# Shaping a minibinder for a glyoxalase family protein

The target was a putative glyoxalase family protein, with this sequence: MIQGIDHIQLAMPRGEEPRARAFYGGLLGLREVPKPPELAKRGGLWFELADGRALHLGVEEPFLPAKKAHPGFRATELEALGARLHGADCVVTWDSSVPGVRRFHSADPFGNRLEFQEQTAGR

Its binding site lay mainly on two helices and the loops beside them. Facing it was a three-helix minibinder of 69 residues, which began as: SLLKRKKEFLKYARKEIKKHPDSEEAKKLEKALKKLDEYLKKNGEKDEKKVEEYADEAYILLYRFLKKN

In silico complex, binder last:
Amino acid sequence: MIQGIDHIQLAMPRGEEPRARAFYGGLLGLREVPKPPELAKRGGLWFELADGRALHLGVEEPFLPAKKAHPGFRATELEALGARLHGADCVVTWDSSVPGVRRFHSADPFGNRLEFQEQTAGR
Amino acid sequence: SLLKRKKEFLKYARKEIKKHPDSEEAKKLEKALKKLDEYLKKNGEKDEKKVEEYADEAYILLYRFLKKN
């Protein structure tokens, strides 16, 4: 019986760990965690979210980002996060179409679409 | 800890700079890393908001530096 999401996997190009680390570990502030040694040979990176769930970036060749599919992250201080991403020349597109939800879309350095949202108190 | 993660970031960023040390972005990034490092040596992590202000500049500059690579 499904109980929830354990992790999300995104794809990344071979050899782009420095840019992925700078974006997800630096700009997004996620904690990098070591991969099991056997999987580390494949490249890619693992990160931990604040709730203990994981984000995996796996090497895919050829690499092509999905046009529509993306993870939606729950986040706090969205304006500060958006300002940081904007200052790094990342896309920040705010969306107010869902009542009670503050959110914006961005993309990682590879073109993977990302969504960040903060729900208002009281739902 | 916050201090441990910022020290790991400093080490990582300086390792990346060594690959392209003479670019204008490398010079800007090195200045931002020096500011963060000196702030942490003097003040530690007791003012987390201030630590994050220094770190934010360095994160932005590292990302920009790597994009030009």

One side of the target site ran from P18 to L27, and the other from R84 to C90, with P109 nearby. The binder laid helix 3 across both sides, while helix 1 met the P18 end. Each design was made from the incumbent, the best design so far, and compared with it. All structures and effects described here were predicted by computation and judged at the interface, not measured.

## 1. Y12E

With Y12E, in binder helix 1, the ranking stayed about level. The tyrosine had hydrogen bonded to the backbone of target P18 and rested against R21, whereas glutamate made no lasting contact. Elsewhere, binder K67 gained a hydrogen bond to the backbone of target D89, which may have offset the loss. The starting design remained the incumbent.

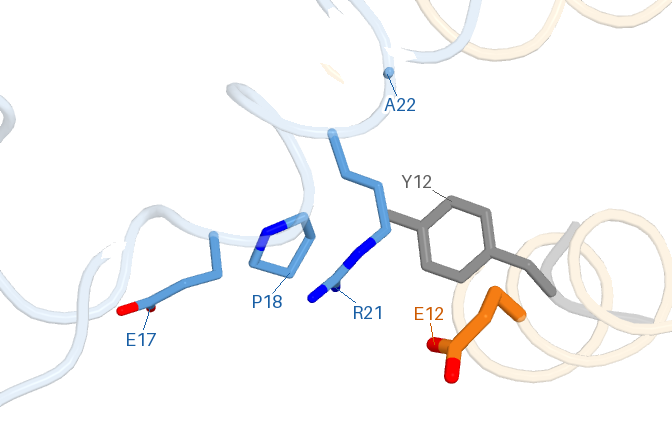
Y12E beside target P18, R21 and A22, with the old side chain in gray, the new one in orange and target residues in blue. Throughout, dashed lines are the polar contacts of just the one model drawn; only those that persist from model to model count as bonds in the text.

## 2. K67Y

K67Y, near the end of helix 3, ranked far worse and was dropped. The lysine had only grazed target R19, A88 and D89, yet with tyrosine the binder could not be placed reliably. A rigid ring may fit this spot less easily than a flexible chain.

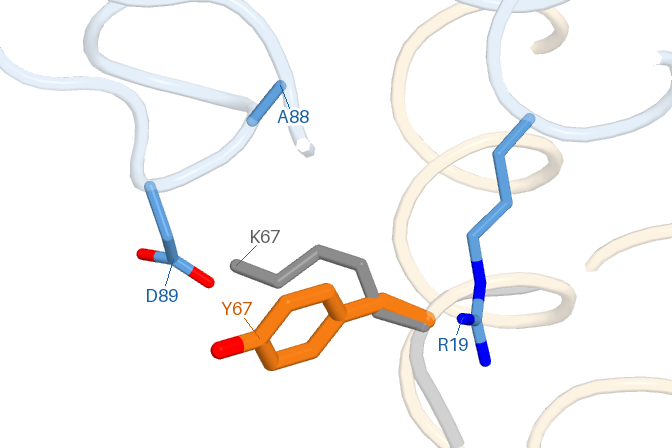
K67Y overlaid on the earlier design's pose, near target R19, A88 and D89.

## 3. I60L

The predicted effect of I60L, in helix 3, was strongly negative. Isoleucine had nestled against target R84, G87 and A88, and the leucine design had no dependable binding arrangement. The two side chains share a size and differ in where they branch, so shape may matter here, though the contacts do not explain so large a drop. Isoleucine stayed.

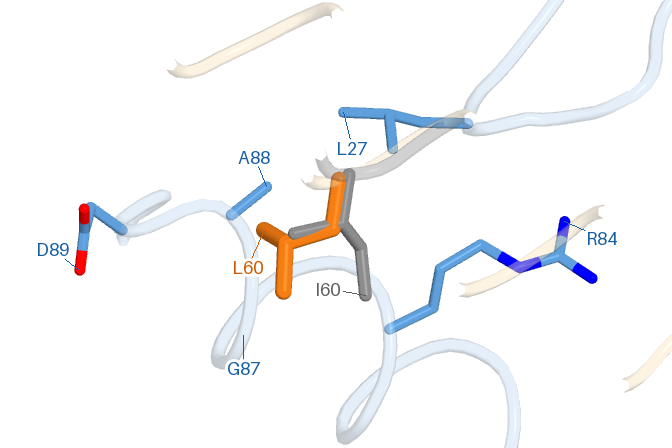
I60L superimposed on the earlier design's pose, with target L27, R84, G87 and A88.

## 4. R64K

R64K, also in helix 3, ranked better and became the incumbent. Arginine had formed a hydrogen bond to the backbone of target G87 and a salt bridge with D89. Lysine kept the hydrogen bond and lay against A88, without the salt bridge in this model. Its slimmer tip may settle more easily against the end of the target helix.

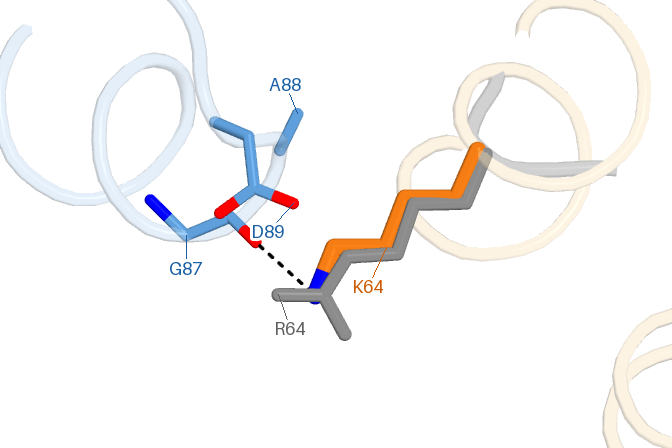
R64K next to target G87, A88 and D89.

## 5. R5H + I60T + L62P + L66R

The combination R5H + I60T + L62P + L66R ranked far worse and was discarded. Binder R5, in helix 1, had only brushed target G29, but the helix 3 residues were well engaged: I60 with target R84 and A88, L62 with A22, and L66 with P18 and R19. No convincing complex emerged. Lost hydrophobic packing and a helix-breaking proline are both plausible causes.

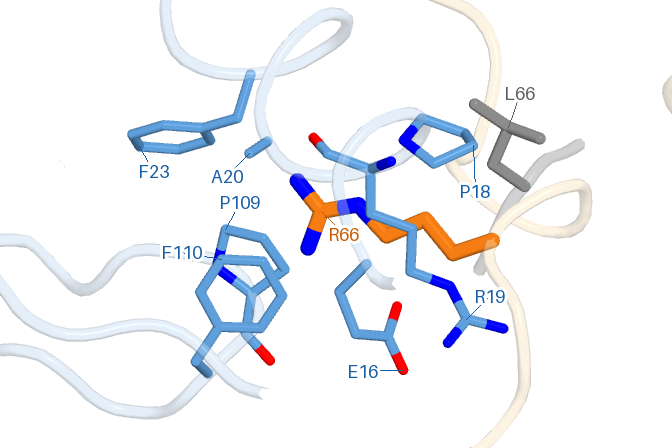
L66R laid onto the earlier design's pose, among target P18, R19, F23 and P109.

## 6. Y59W + L62E + Y63R + L66F

Y59W + L62E + Y63R + L66F, all in helix 3, had a large negative predicted effect. Binder Y63 had sat among target A22, F23, L27, C90 and P109, flanked by binder Y59, L62 and L66 along the target's first site helix. Afterward the binder's position was uncertain. Two charges facing a nonpolar patch could be responsible, although the larger rings might also have interfered. None was kept.

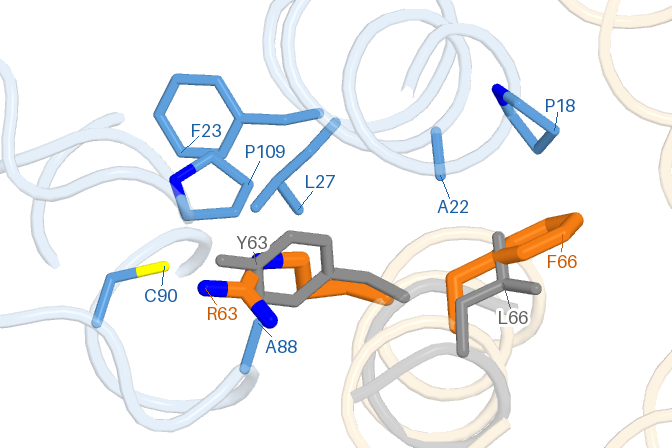
Y63R and L66F with target P18, A22, F23, L27, C90 and P109.

## 7. E38K

E38K left the ranking essentially unchanged, and the incumbent stood. Neither side chain at this helix 2 position made a steady contact with the target, which probably explains why reversing the charge mattered so little.

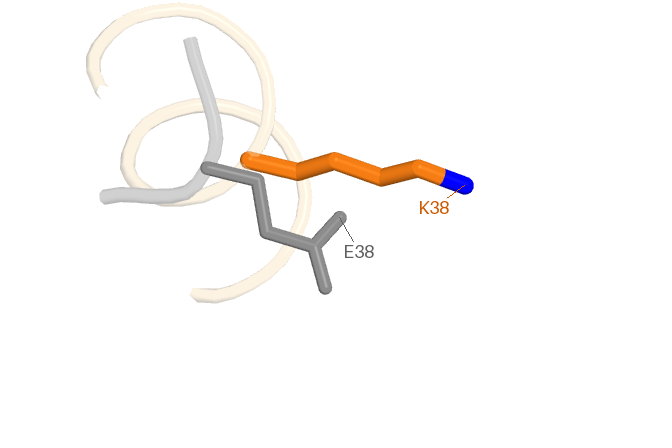
E38K on the binder, with no target residue close enough to be drawn.

## 8. K64Y

K64Y ranked far worse, so lysine was retained. It had tied helix 3 to the backbone of target G87 and leaned on A88, while tyrosine left the binder without a trustworthy placement. Since arginine and lysine both supported a complex, this position seems to prefer a flexible, positive hydrogen bond donor, a natural match for a backbone carbonyl near the acidic D89.

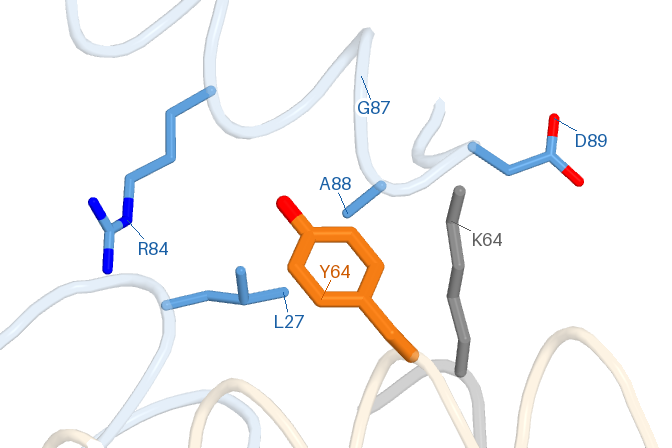
K64Y near target R84, G87, A88 and D89.

## 9. Y59A

The predicted effect of Y59A, in helix 3, was neutral. Alanine touched target G26 as tyrosine had, and binder D56 picked up packing against target R84. Glycine has no side chain to hold a neighbor away, so a methyl group was apparently enough. The incumbent did not change.

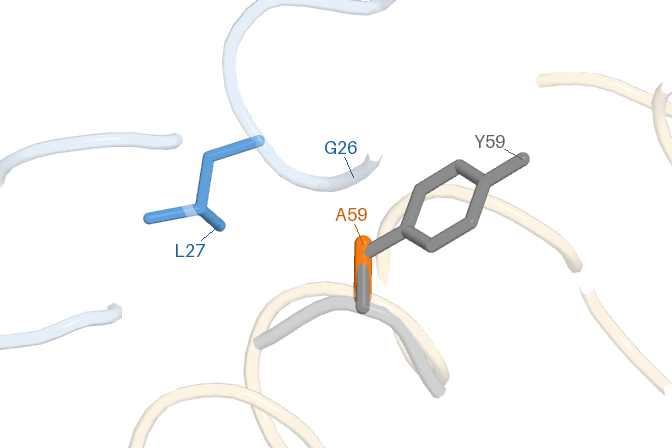
Y59A opposite target G26 and L27.

## 10. E16I

E16I, in binder helix 1, ranked worse and was set aside. Glutamate had rested on target P18, but isoleucine found no stable partner. Binder Y12 also lost target P18 and R21, and binder L62 lost A22. Meanwhile binder F9 met target A22 and G26, and binder K6 came close to the like-charged target R84. Together, these changes suggest that helix 1 sat less favorably.

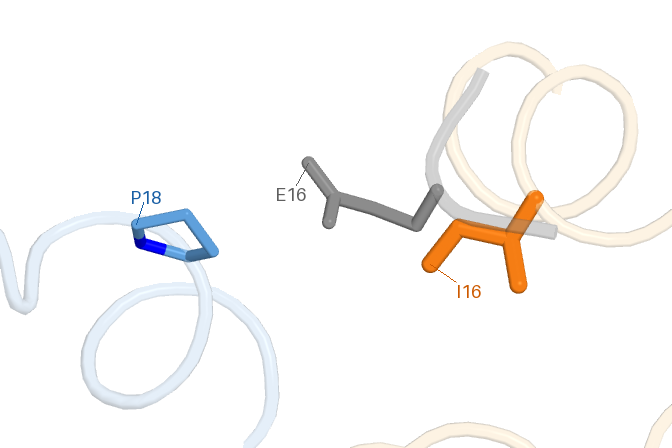
Binder substitution E16I beside target P18.

## 11. R5Q + Y12R + I60E + L62F

For R5Q + Y12R + I60E + L62F, the predicted effect was sharply negative. The original residues had spanned the site, with R5 skimming target G29, Y12 on P18 and R21, I60 on R84 and A88, and L62 on A22. The new design could not be positioned with confidence and was rejected. Charges at packing positions 12 and 60 may have hurt, but no single cause was isolated.

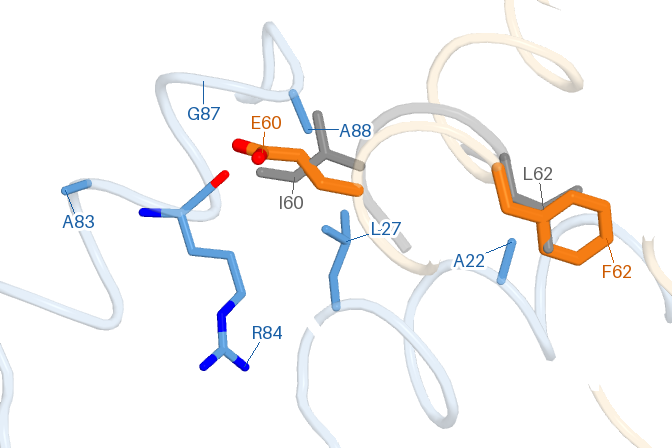
I60E and L62F with target A22, L27, R84, G87 and A88.

## 12. Y12F

Y12F ranked far better and took over as the incumbent. Removing the hydroxyl cost helix 1 its hydrogen bond to the backbone of target P18, but the ring now packed against P18 and A22 as well as R21. Freed from placing a polar group, it probably fitted this largely nonpolar surface more closely. Glutamate had been tolerated here, so the ring looks like an opportunity rather than a requirement.

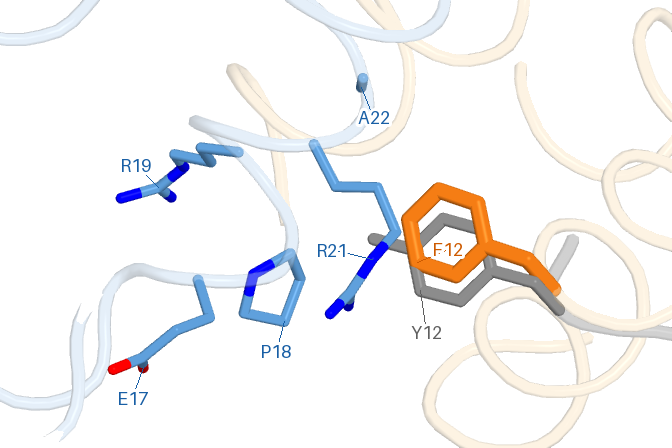
Y12F against target P18, R21 and A22.

## 13. D22K

D22K made no real difference to the ranking and was not adopted. This binder loop position had no persistent target contact as aspartate or lysine, so its charge presumably had little bearing on the interface.

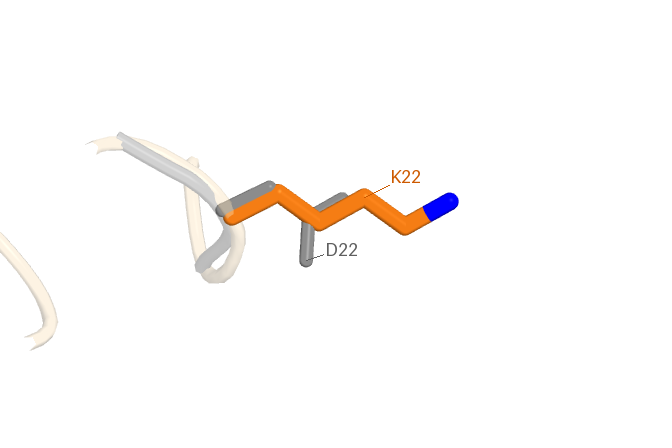
D22K on the binder, with no target residue near enough to appear.

## 14. E38K + E45D + Y59A + K67M

Together, E38K + E45D + Y59A + K67M had a positive predicted effect, and all four were carried forward. Binder positions 38, in helix 2, and 45, in a loop, stayed out of the interface, while A59 preserved the contact with target G26. Where K67 had barely reached target R19, methionine packed against both R19 and P109.

That flexible, nonpolar chain is the likeliest source of the gain, since E38K and Y59A had each been neutral in an earlier incumbent. However, K67M was never tested alone.

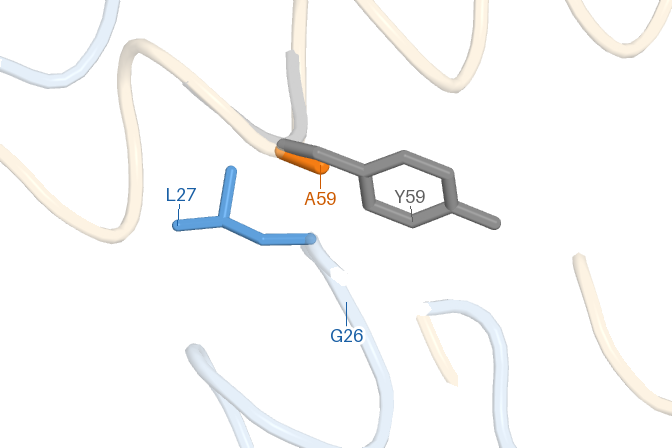
Y59A alongside target G26 and L27.

## 15. F9Q + I60Y + Y63V + K64N

F9Q + I60Y + Y63V + K64N ranked far worse and went no further. Binder F9, in helix 1, had only a glancing contact with target G26, but I60 had packed against R84 and A88, and Y63 had covered the nonpolar patch. Binder K64 had engaged target G87 and A88, by now with a salt bridge to D89 too. No reliable complex was predicted, perhaps because so much of helix 3's contact face changed at once.

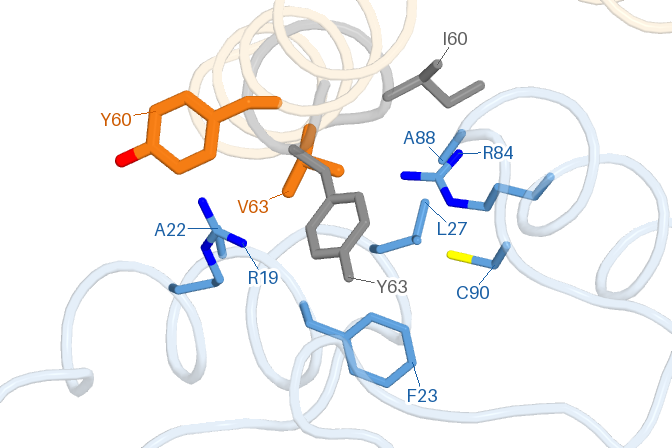
Y63V and I60Y among target A22, F23, L27, R84, A88 and C90.

## 16. L66W

L66W, in helix 3, had a strongly negative predicted effect. Leucine had packed against target P18 and R19, with a backbone hydrogen bond to R19. Tryptophan lay on A22 instead, and the binder shifted. Binder I60 and Y63 gained contacts with target G87 and A88, respectively, but F12 lost its hold on P18, R21 and A22. The bulky indole seems to have displaced that ring, and leucine was kept.

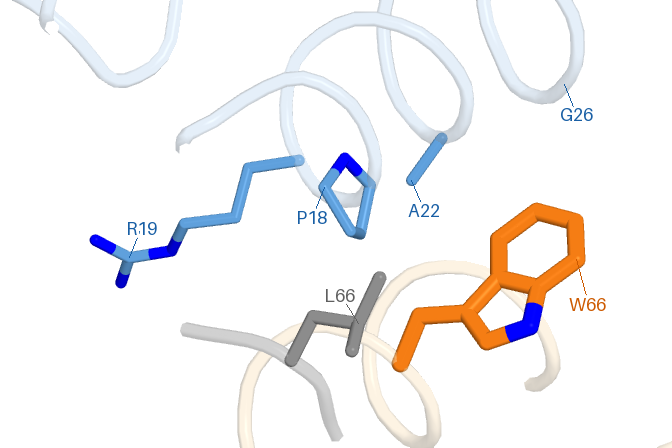
L66W with target P18, R19, A22 and G26.

## 17. R5L + E16Q + K19L + I60F

The design with R5L + E16Q + K19L + I60F ranked worse, leaving the incumbent in place. In binder helix 1, position 5 loosened from target R31, position 16 loosened from P18, and position 19 lost its faint touch on P18. Binder F60 was accommodated against target R84, G87 and A88, and Y63 also reached A88. However, binder D56 traded its salt bridge with target R84 for a backbone hydrogen bond, and F12 lost target A22. Several small losses may have added up.

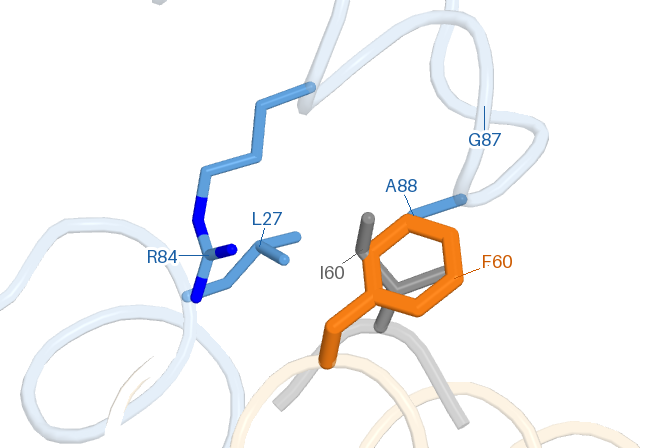
I60F facing target L27, R84, G87 and A88.

## 18. F9N

The predicted effect of F9N, in helix 1, was negative, and it was not retained. Phenylalanine had scarcely met target G26, whereas asparagine packed against G25 and G26 and hydrogen bonded to the G25 backbone. These added contacts do not explain the decline, though the cost of stripping water from an amide might contribute.

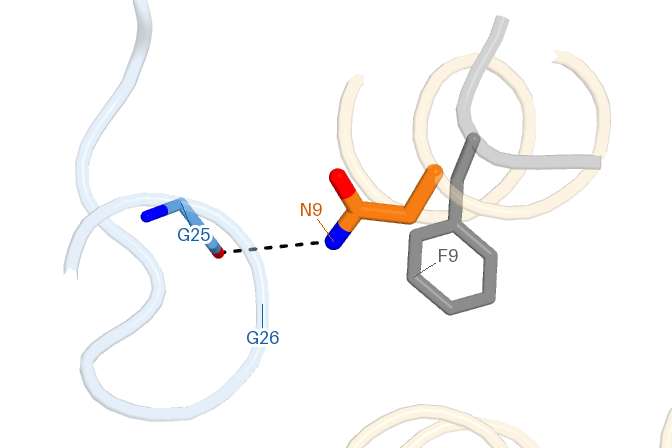
F9N beside target G25 and G26.

## The final design

Design 14 was the best overall, carrying Y12F + E38K + E45D + Y59A + R64K + K67M. It ranked far better than the start, and its interface was predicted with confidence.

Its sequence was: SLLKRKKEFLKFARKEIKKHPDSEEAKKLEKALKKLDKYLKKNGDKDEKKVEEYADEAAILLYKFLMKN

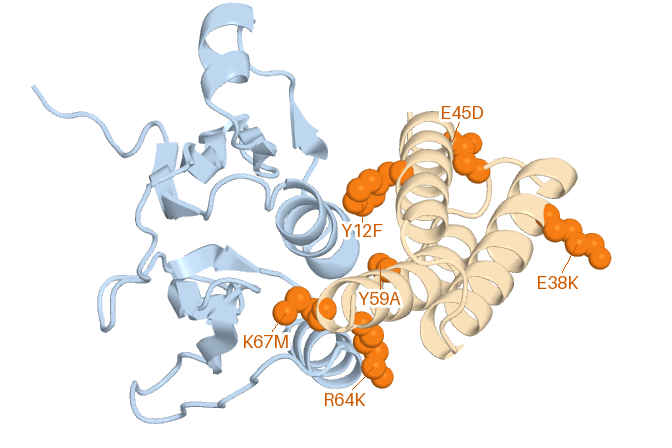
The whole final complex, with the target in pale blue, the binder in pale orange and side chains that differ from the start as orange spheres.

## What this target wants from a binder

The predictions favored a largely hydrophobic face on binder helix 3. Y63 covered target A22, F23, L27, C90 and P109, supported by isoleucine at binder position 60 and leucines at 62 and 66, although Y63 and L62 were never changed alone. Alanine sufficed at 59, and methionine at 67 appeared to extend the face toward target R19 and P109. Charge suited the rim, with binder D56 paired to target R84 and binder K64 reaching target G87 and D89.

On binder helix 1, the predictions favored phenylalanine at 12, against target P18, R21 and A22, along with keeping E16 and F9. Charge reversals away from the interface changed little. The substitutions to avoid, by these predictions, were leucine at binder position 60, tyrosine at 64 or 67, tryptophan at 66, and combinations that put charge or proline into the hydrophobic face.